The target is a bacterial HTH hxlR-type domain-containing protein.

Target sequence: MTTARRGDLFDPQCPTRQLLDRVGTKWTSMAIKVLADAAPEEVRFGELRRRMPGISQKMLSVTLQSLVRDGLVARRVEPTVPPAVHYRLTDLGHSLDGPLAALRTWAETHMATIEHNNLTYAQD

Starting nanobody, numbered sequentially along the chain: QLQLVESGGGLVQAGGSMRLSCAASRNSDLHIMGWHRQAPGKQRELVAKIFESGTYYADSVKGRFTISRDNTKNTVYLQMNSLKVEDTAVYYCAAQGANWGDGYWGQGTQVTVSS

A model of the two together, with the target as the first chain:
Amino acid sequence: MTTARRGDLFDPQCPTRQLLDRVGTKWTSMAIKVLADAAPEEVRFGELRRRMPGISQKMLSVTLQSLVRDGLVARRVEPTVPPAVHYRLTDLGHSLDGPLAALRTWAETHMATIEHNNLTYAQD
Amino acid sequence: QLQLVESGGGLVQAGGSMRLSCAASRNSDLHIMGWHRQAPGKQRELVAKIFESGTYYADSVKGRFTISRDNTKNTVYLQMNSLKVEDTAVYYCAAQGANWGDGYWGQGTQVTVSS
């Protein structure tokens, strides 16, 4: 008999905290959106990078590796020279798209207010 | 070769309703099904999708559109209520199977919303 590990957000050792750290980055949000928009088509690494202006190759690789390890993104290697690597969302990855989209919408909606507040605070 | 066949498009007045259907040409293990749309001169955008653990809706259609799926027939529906002129587009059914390379698009159905 196995009891599923339960998350407790206020326990410093809680896996939920670590998960939020991993999925709470702008690069994760952008990667999920690009893959969600492309579905049902699989997306190559180079195309992902092209659709995510400003991301370095290293940062995209780290971001995707993390998403693959968490089962949010699936990865396939096509055996060409050099190998072509393809990505798509898993069912779990698709379930994360909505929450991240809601956060993006909130951020975009309130960006002007937050930017104003930031500027006013620094001038005090 | 599996085909997705859309039906239900046409002309409708603003404020009206329309239901789109999309059926797979044969029974298949399709994990994720959904609808995209492309308005003239715009990029194709995701409208709604349904997957094993839930659904997703674009902000522009939340509360007005409902996606649903017939579990036994690999058929997906899009109920569109309170239609706006901005909803005018070609609507494409999309589906993704369990295996790599199992991505499918329908031919598209025109939805035109007149004021």

All structures and outcomes described here are computed predictions, not experimental measurements.

The first design carries Phe51Tyr + Gln96Thr. In the starting nanobody, Phe51 of CDR2 rests against target Asp91, His94 and Ser95, while Gln96 of CDR3 contacts target Pro40 and Arg88 and hydrogen-bonds to the Pro40 backbone. The pair is expected to hurt badly, so the starting sequence remains the incumbent. No reliable binding pose emerges. Threonine may be too short to reach the backbone, or the tyrosine hydroxyl may crowd the target helix.

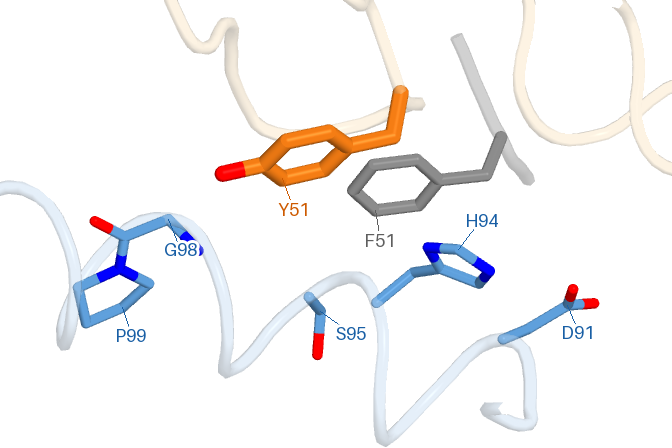
Phe51Tyr beside target Asp91, His94 and Ser95, with the old side chain gray, the new one orange and target residues blue. Throughout, dashed lines are the polar contacts of just the one model drawn; the text goes by what most predictions agree on, which may be fewer bonds.

Gln96Asp + Trp100Glu replaces the same glutamine and a CDR3 tryptophan that lies across target Glu42 and the strand segments Ala74 to Arg76 and His86 to Arg88. This is also expected to hurt severely, and the binder cannot be placed with confidence. Small acidic side chains probably cannot replace the broad indole surface, even with arginines nearby.

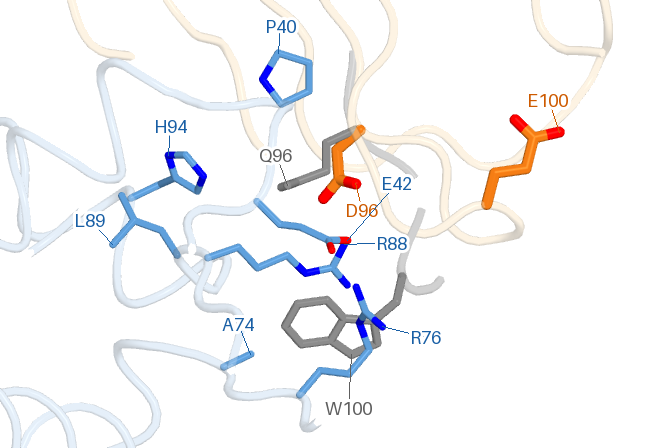
Gln96Asp + Trp100Glu, laid onto the earlier design's pose, near target Pro40, Glu42, Arg76 and Arg88.

Ser53Gly removes a CDR2 hydroxyl that hydrogen-bonds to target Asp91. The substitution is expected to hurt. The resulting pose is uncertain, but glycine offers the carboxylate no side-chain donor and may loosen the loop.

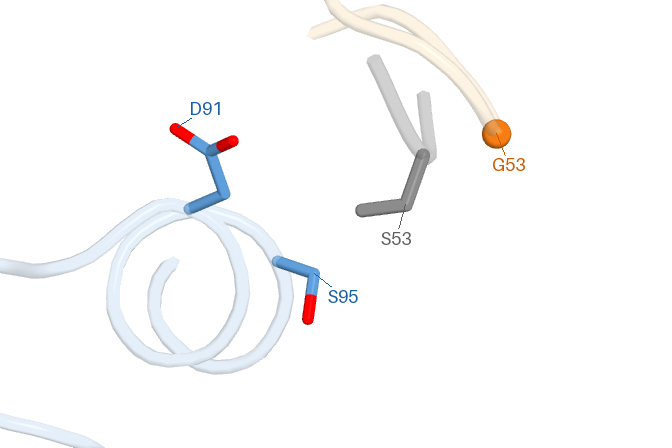
Ser53Gly with target Asp91 and Ser95.

In Lys49Ser + Gly101Ala, the outgoing lysine forms a salt bridge with target Asp97 and both touches and hydrogen-bonds to His94; the glycine backbone bonds to target Glu42. Together the substitutions are expected to hurt greatly. No dependable pose is found. Serine lacks lysine's reach and charge, a plausible cause, though the added methyl at position 101 could also disturb CDR3.

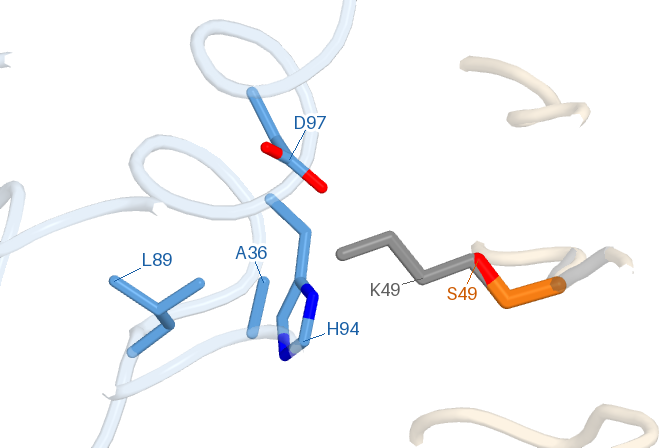
Lys49Ser, laid onto the earlier design's pose, near target His94 and Asp97.

Ala98Arg + Tyr104Trp alters CDR3, where the alanine backbone hydrogen-bonds to target Arg88 and the tyrosine grazes target Pro40. This design is expected to help and becomes the incumbent. Both new residues keep their predecessors' contacts, and binder Ser53 gains a backbone hydrogen bond to target Asp91. A small shift in seating may be responsible, as the contacts at the substituted positions do not explain the gain.

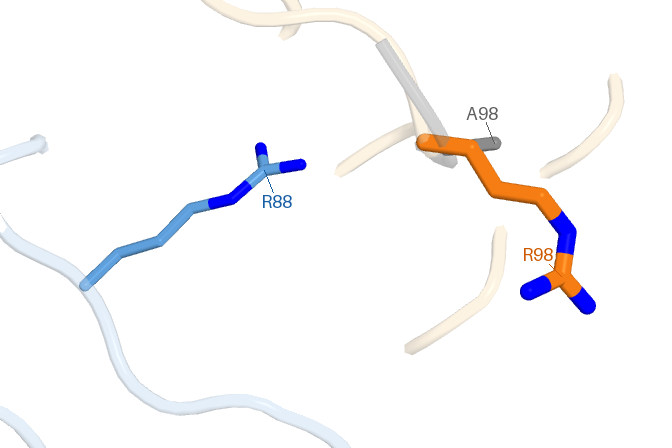
Ala98Arg next to target Arg88.

Ala94Met + Arg98Asp changes a CDR3 alanine that sits against target Pro40, along with the new arginine, whose backbone bonds to target Arg88. The combination is expected to hurt substantially and yields no trustworthy pose. Methionine may be too large for the space beside the proline, but its effect cannot be separated from the charge reversal.

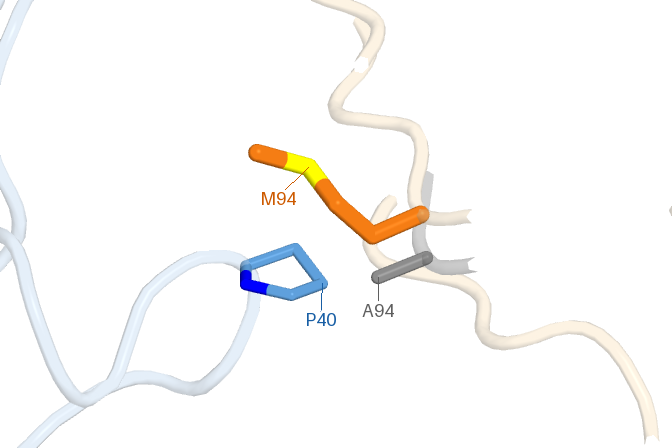
Ala94Met next to target Pro40.

Ile32Val shortens a CDR1 side chain that leans on target His94. The trim is expected to help, and it is carried forward. Valine only brushes the histidine and no new interaction appears, so the contacts leave the benefit unexplained.

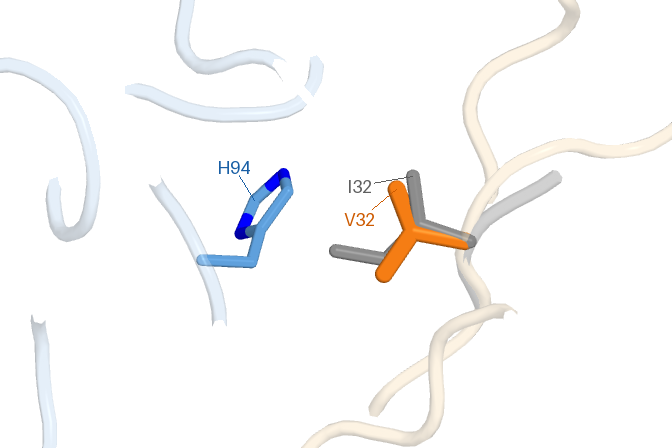
Ile32Val beside target His94.

Ser53Asn + Tyr56Leu replaces two CDR2 residues: the serine bonded to target Asp91 and a tyrosine covering target Asp97 and Gly98. These changes are expected to hurt markedly. Asn53 loses the hydrogen bonds, and Leu56 reaches only Asp97. Elsewhere, binder Gln96 trades its bond to the target Pro40 backbone for one to His94, against which binder Val32 now packs and Lys49 no longer does. Binder Asn99 gains a backbone bond to target Arg88, but the rearrangement apparently fails to offset a poorer fit along the helix.

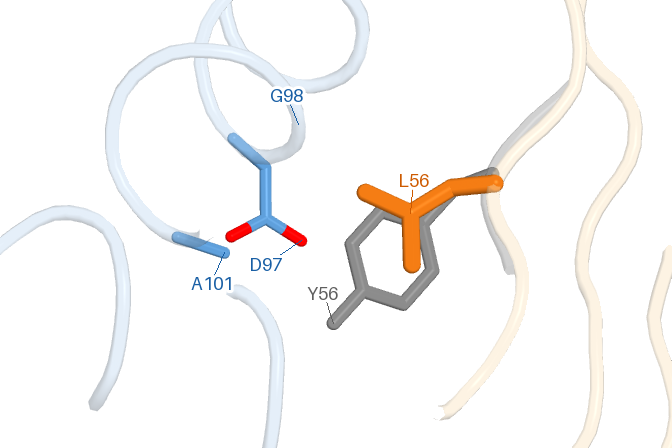
Tyr56Leu with target Asp97, Gly98 and Ala101.

Val32Leu + Tyr56Met revisits the valine that skims target His94 and the tyrosine over target Asp97 and Gly98. The pair is expected to help, giving a new incumbent. Leu32 makes fuller contact with His94, Met56 retains the tyrosine's partners, and binder Gln96 packs against target Arg88. Both nonpolar side chains plausibly fit the helix surface well, although neither can be credited alone.

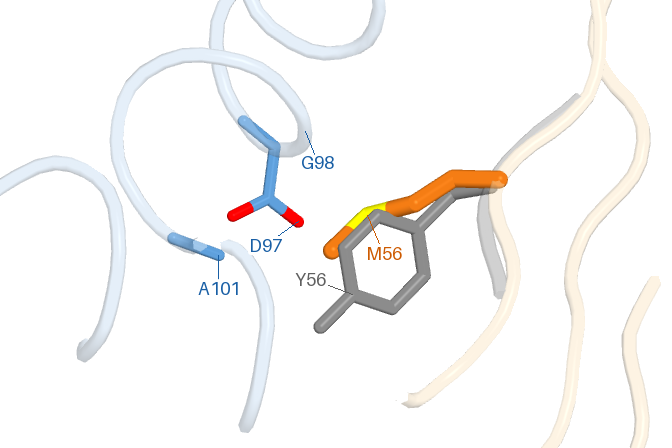
Tyr56Met with target Asp97, Gly98 and Ala101.

Met56Gln + Trp100Asp exchanges the methionine on target Asp97 and Gly98 and the tryptophan spanning the target strands. The design is expected to hurt. Gln56 hydrogen-bonds to Asp97 in place of packing, and Asp100 finds no lasting partner. Binder Gly101 loses its bond to target Glu42 and binder Trp105 its packing against Glu41, while binder His31 picks up target Thr90. Reduced nonpolar burial is the likely cost.

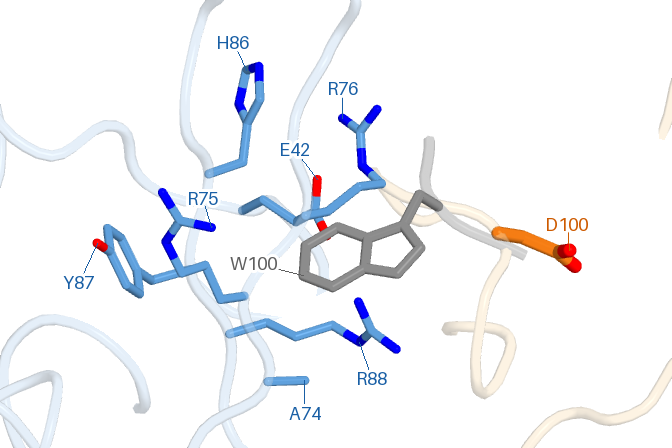
Trp100Asp among target Glu42, Arg76, His86 and Arg88.

Ser53Gly + Asn99Asp alters the serine bonded to target Asp91 and a CDR3 asparagine in marginal contact with target Glu42 and Arg88. Relative to the incumbent, it is expected to hurt heavily. Gly53 scarcely reaches Asp91, Asp99 stays peripheral, and binder Trp105 no longer packs against target Glu41. The lost serine bonds probably matter, and a new negative charge near Glu42 may add to the penalty.

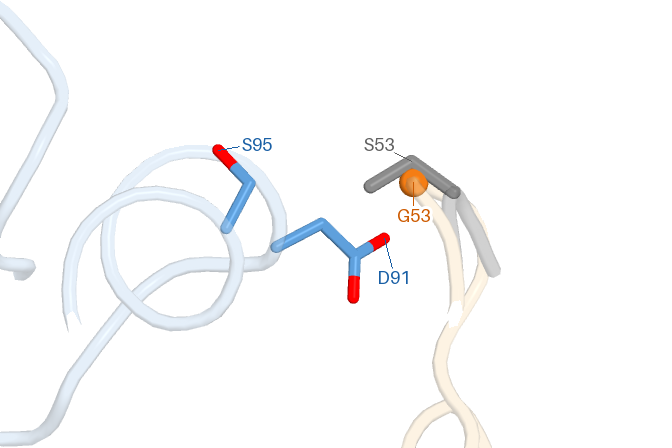
Ser53Gly near target Asp91 and Ser95.

Glu52Arg + Ser53Gly changes adjacent CDR2 residues that hydrogen-bond to target Asp91, the glutamate through its backbone. This too is expected to hurt. Arg52 lies against Asp91 without that bond, and Gly53 has no persistent contact. An opposite charge seems not to make up for well-placed hydrogen bonds.

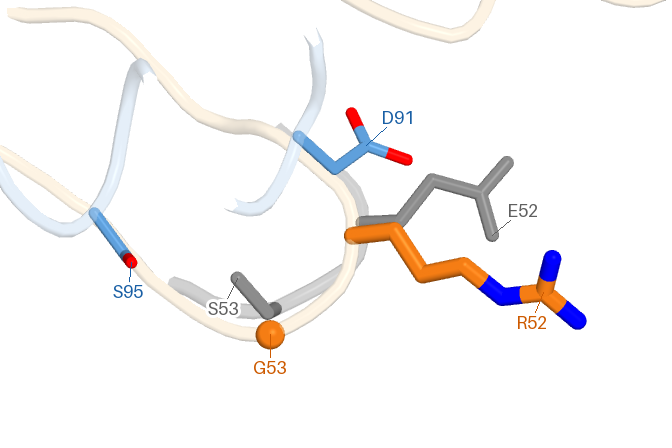
Glu52Arg + Ser53Gly with target Asp91 and Ser95.

Phe51Asn + Trp100Glu replaces the aromatic ring on target His94 and Ser95 and the one across the target strands. Removing both is expected to hurt sharply, and no convincing complex is predicted. The binder presumably gives up too much packing surface in both parts of the site.

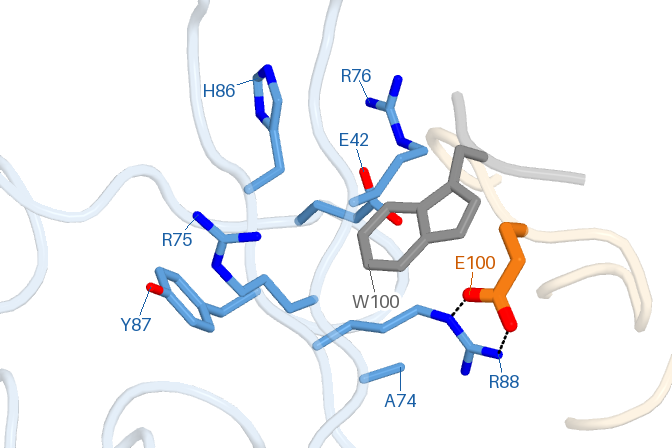
Trp100Glu among target Glu42, Arg76, His86 and Arg88.

Glu52Asp + Arg98Lys keeps the charges of two residues whose backbones bond to target Asp91 and Arg88, respectively. It is expected to make little difference, and the incumbent stays. Both bonds persist, although Asp52 brings its negative charge close to Asp91. Main-chain contacts probably tolerate such conservative exchanges.

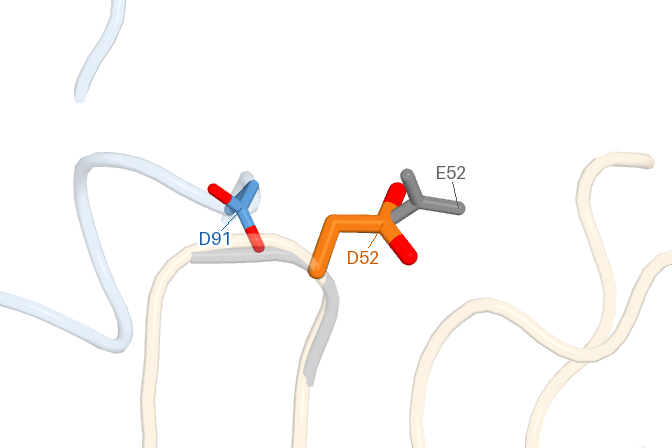
Glu52Asp beside target Asp91.

Trp100Asn changes only the tryptophan covering target Glu42 and the neighboring strands. On its own, this substitution is expected to hurt. Asparagine packs against just Arg76, and binder Arg98 loses its backbone bond to target Arg88, though binder Phe51 gains contact with target Asp91. As the acidic replacements also suggest, this patch appears to need a large, flat side chain.

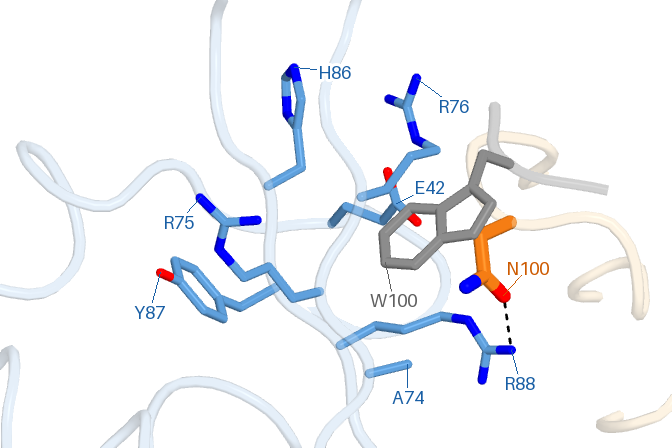
Trp100Asn with target Ala74 to Arg76 and His86 to Arg88.

His31Glu replaces a CDR1 histidine that lightly touches target Arg88. The change is expected to hurt. Glutamate forms no stable contact despite the nearby arginine, and binder Trp105 loses its packing against target Glu41. The effect may be indirect, since the local contacts explain little.

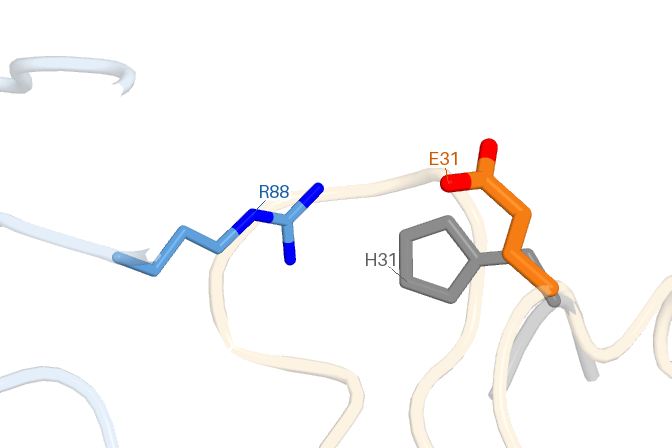
His31Glu near target Arg88.

The best design overall is the incumbent established by Val32Leu + Tyr56Met. It differs from the start by Ile32Leu + Tyr56Met + Ala98Arg + Tyr104Trp, which together are expected to help greatly, and its interface is modelled with confidence.

Final sequence: QLQLVESGGGLVQAGGSMRLSCAASRNSDLHLMGWHRQAPGKQRELVAKIFESGTMYADSVKGRFTISRDNTKNTVYLQMNSLKVEDTAVYYCAAQGRNWGDGWWGQGTQVTVSS

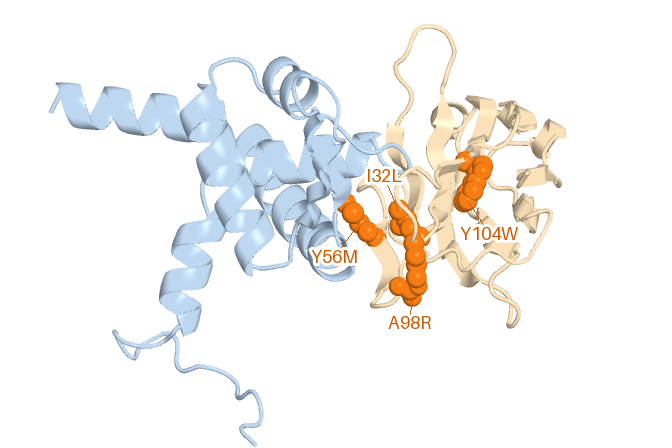
The whole final complex, with the target pale blue, the binder pale orange and side chains that differ from the start as orange spheres.

Against this target, the predictions favor a binder that covers the strands with Trp100 and meets the helix with both polar and nonpolar side chains. On the helix, they favor a small hydroxyl donor, Ser53, for target Asp91, and a long cation, Lys49, for target His94 and Asp97. Around these, binder Leu32, Phe51 and Met56 supply nonpolar packing from target His94 to Gly98, and framework Asp59 bonds to target Thr105. At the target's Pro40 and Glu41 loop, the preferred binder keeps a small Ala94, a hydrogen-bonding Gln96 and an aromatic Trp105. Positions 52 and 98 bond through their backbones and accept conservative changes.

Single substitutions argue against glycine at binder position 53, a small polar residue at 100 and glutamate at 31. Paired substitutions, which assign cause less firmly, also argue against shortening Lys49 or Gln96, enlarging Ala94, making position 51 more polar, placing leucine or glutamine at 56, and adding acidic residues to CDR3.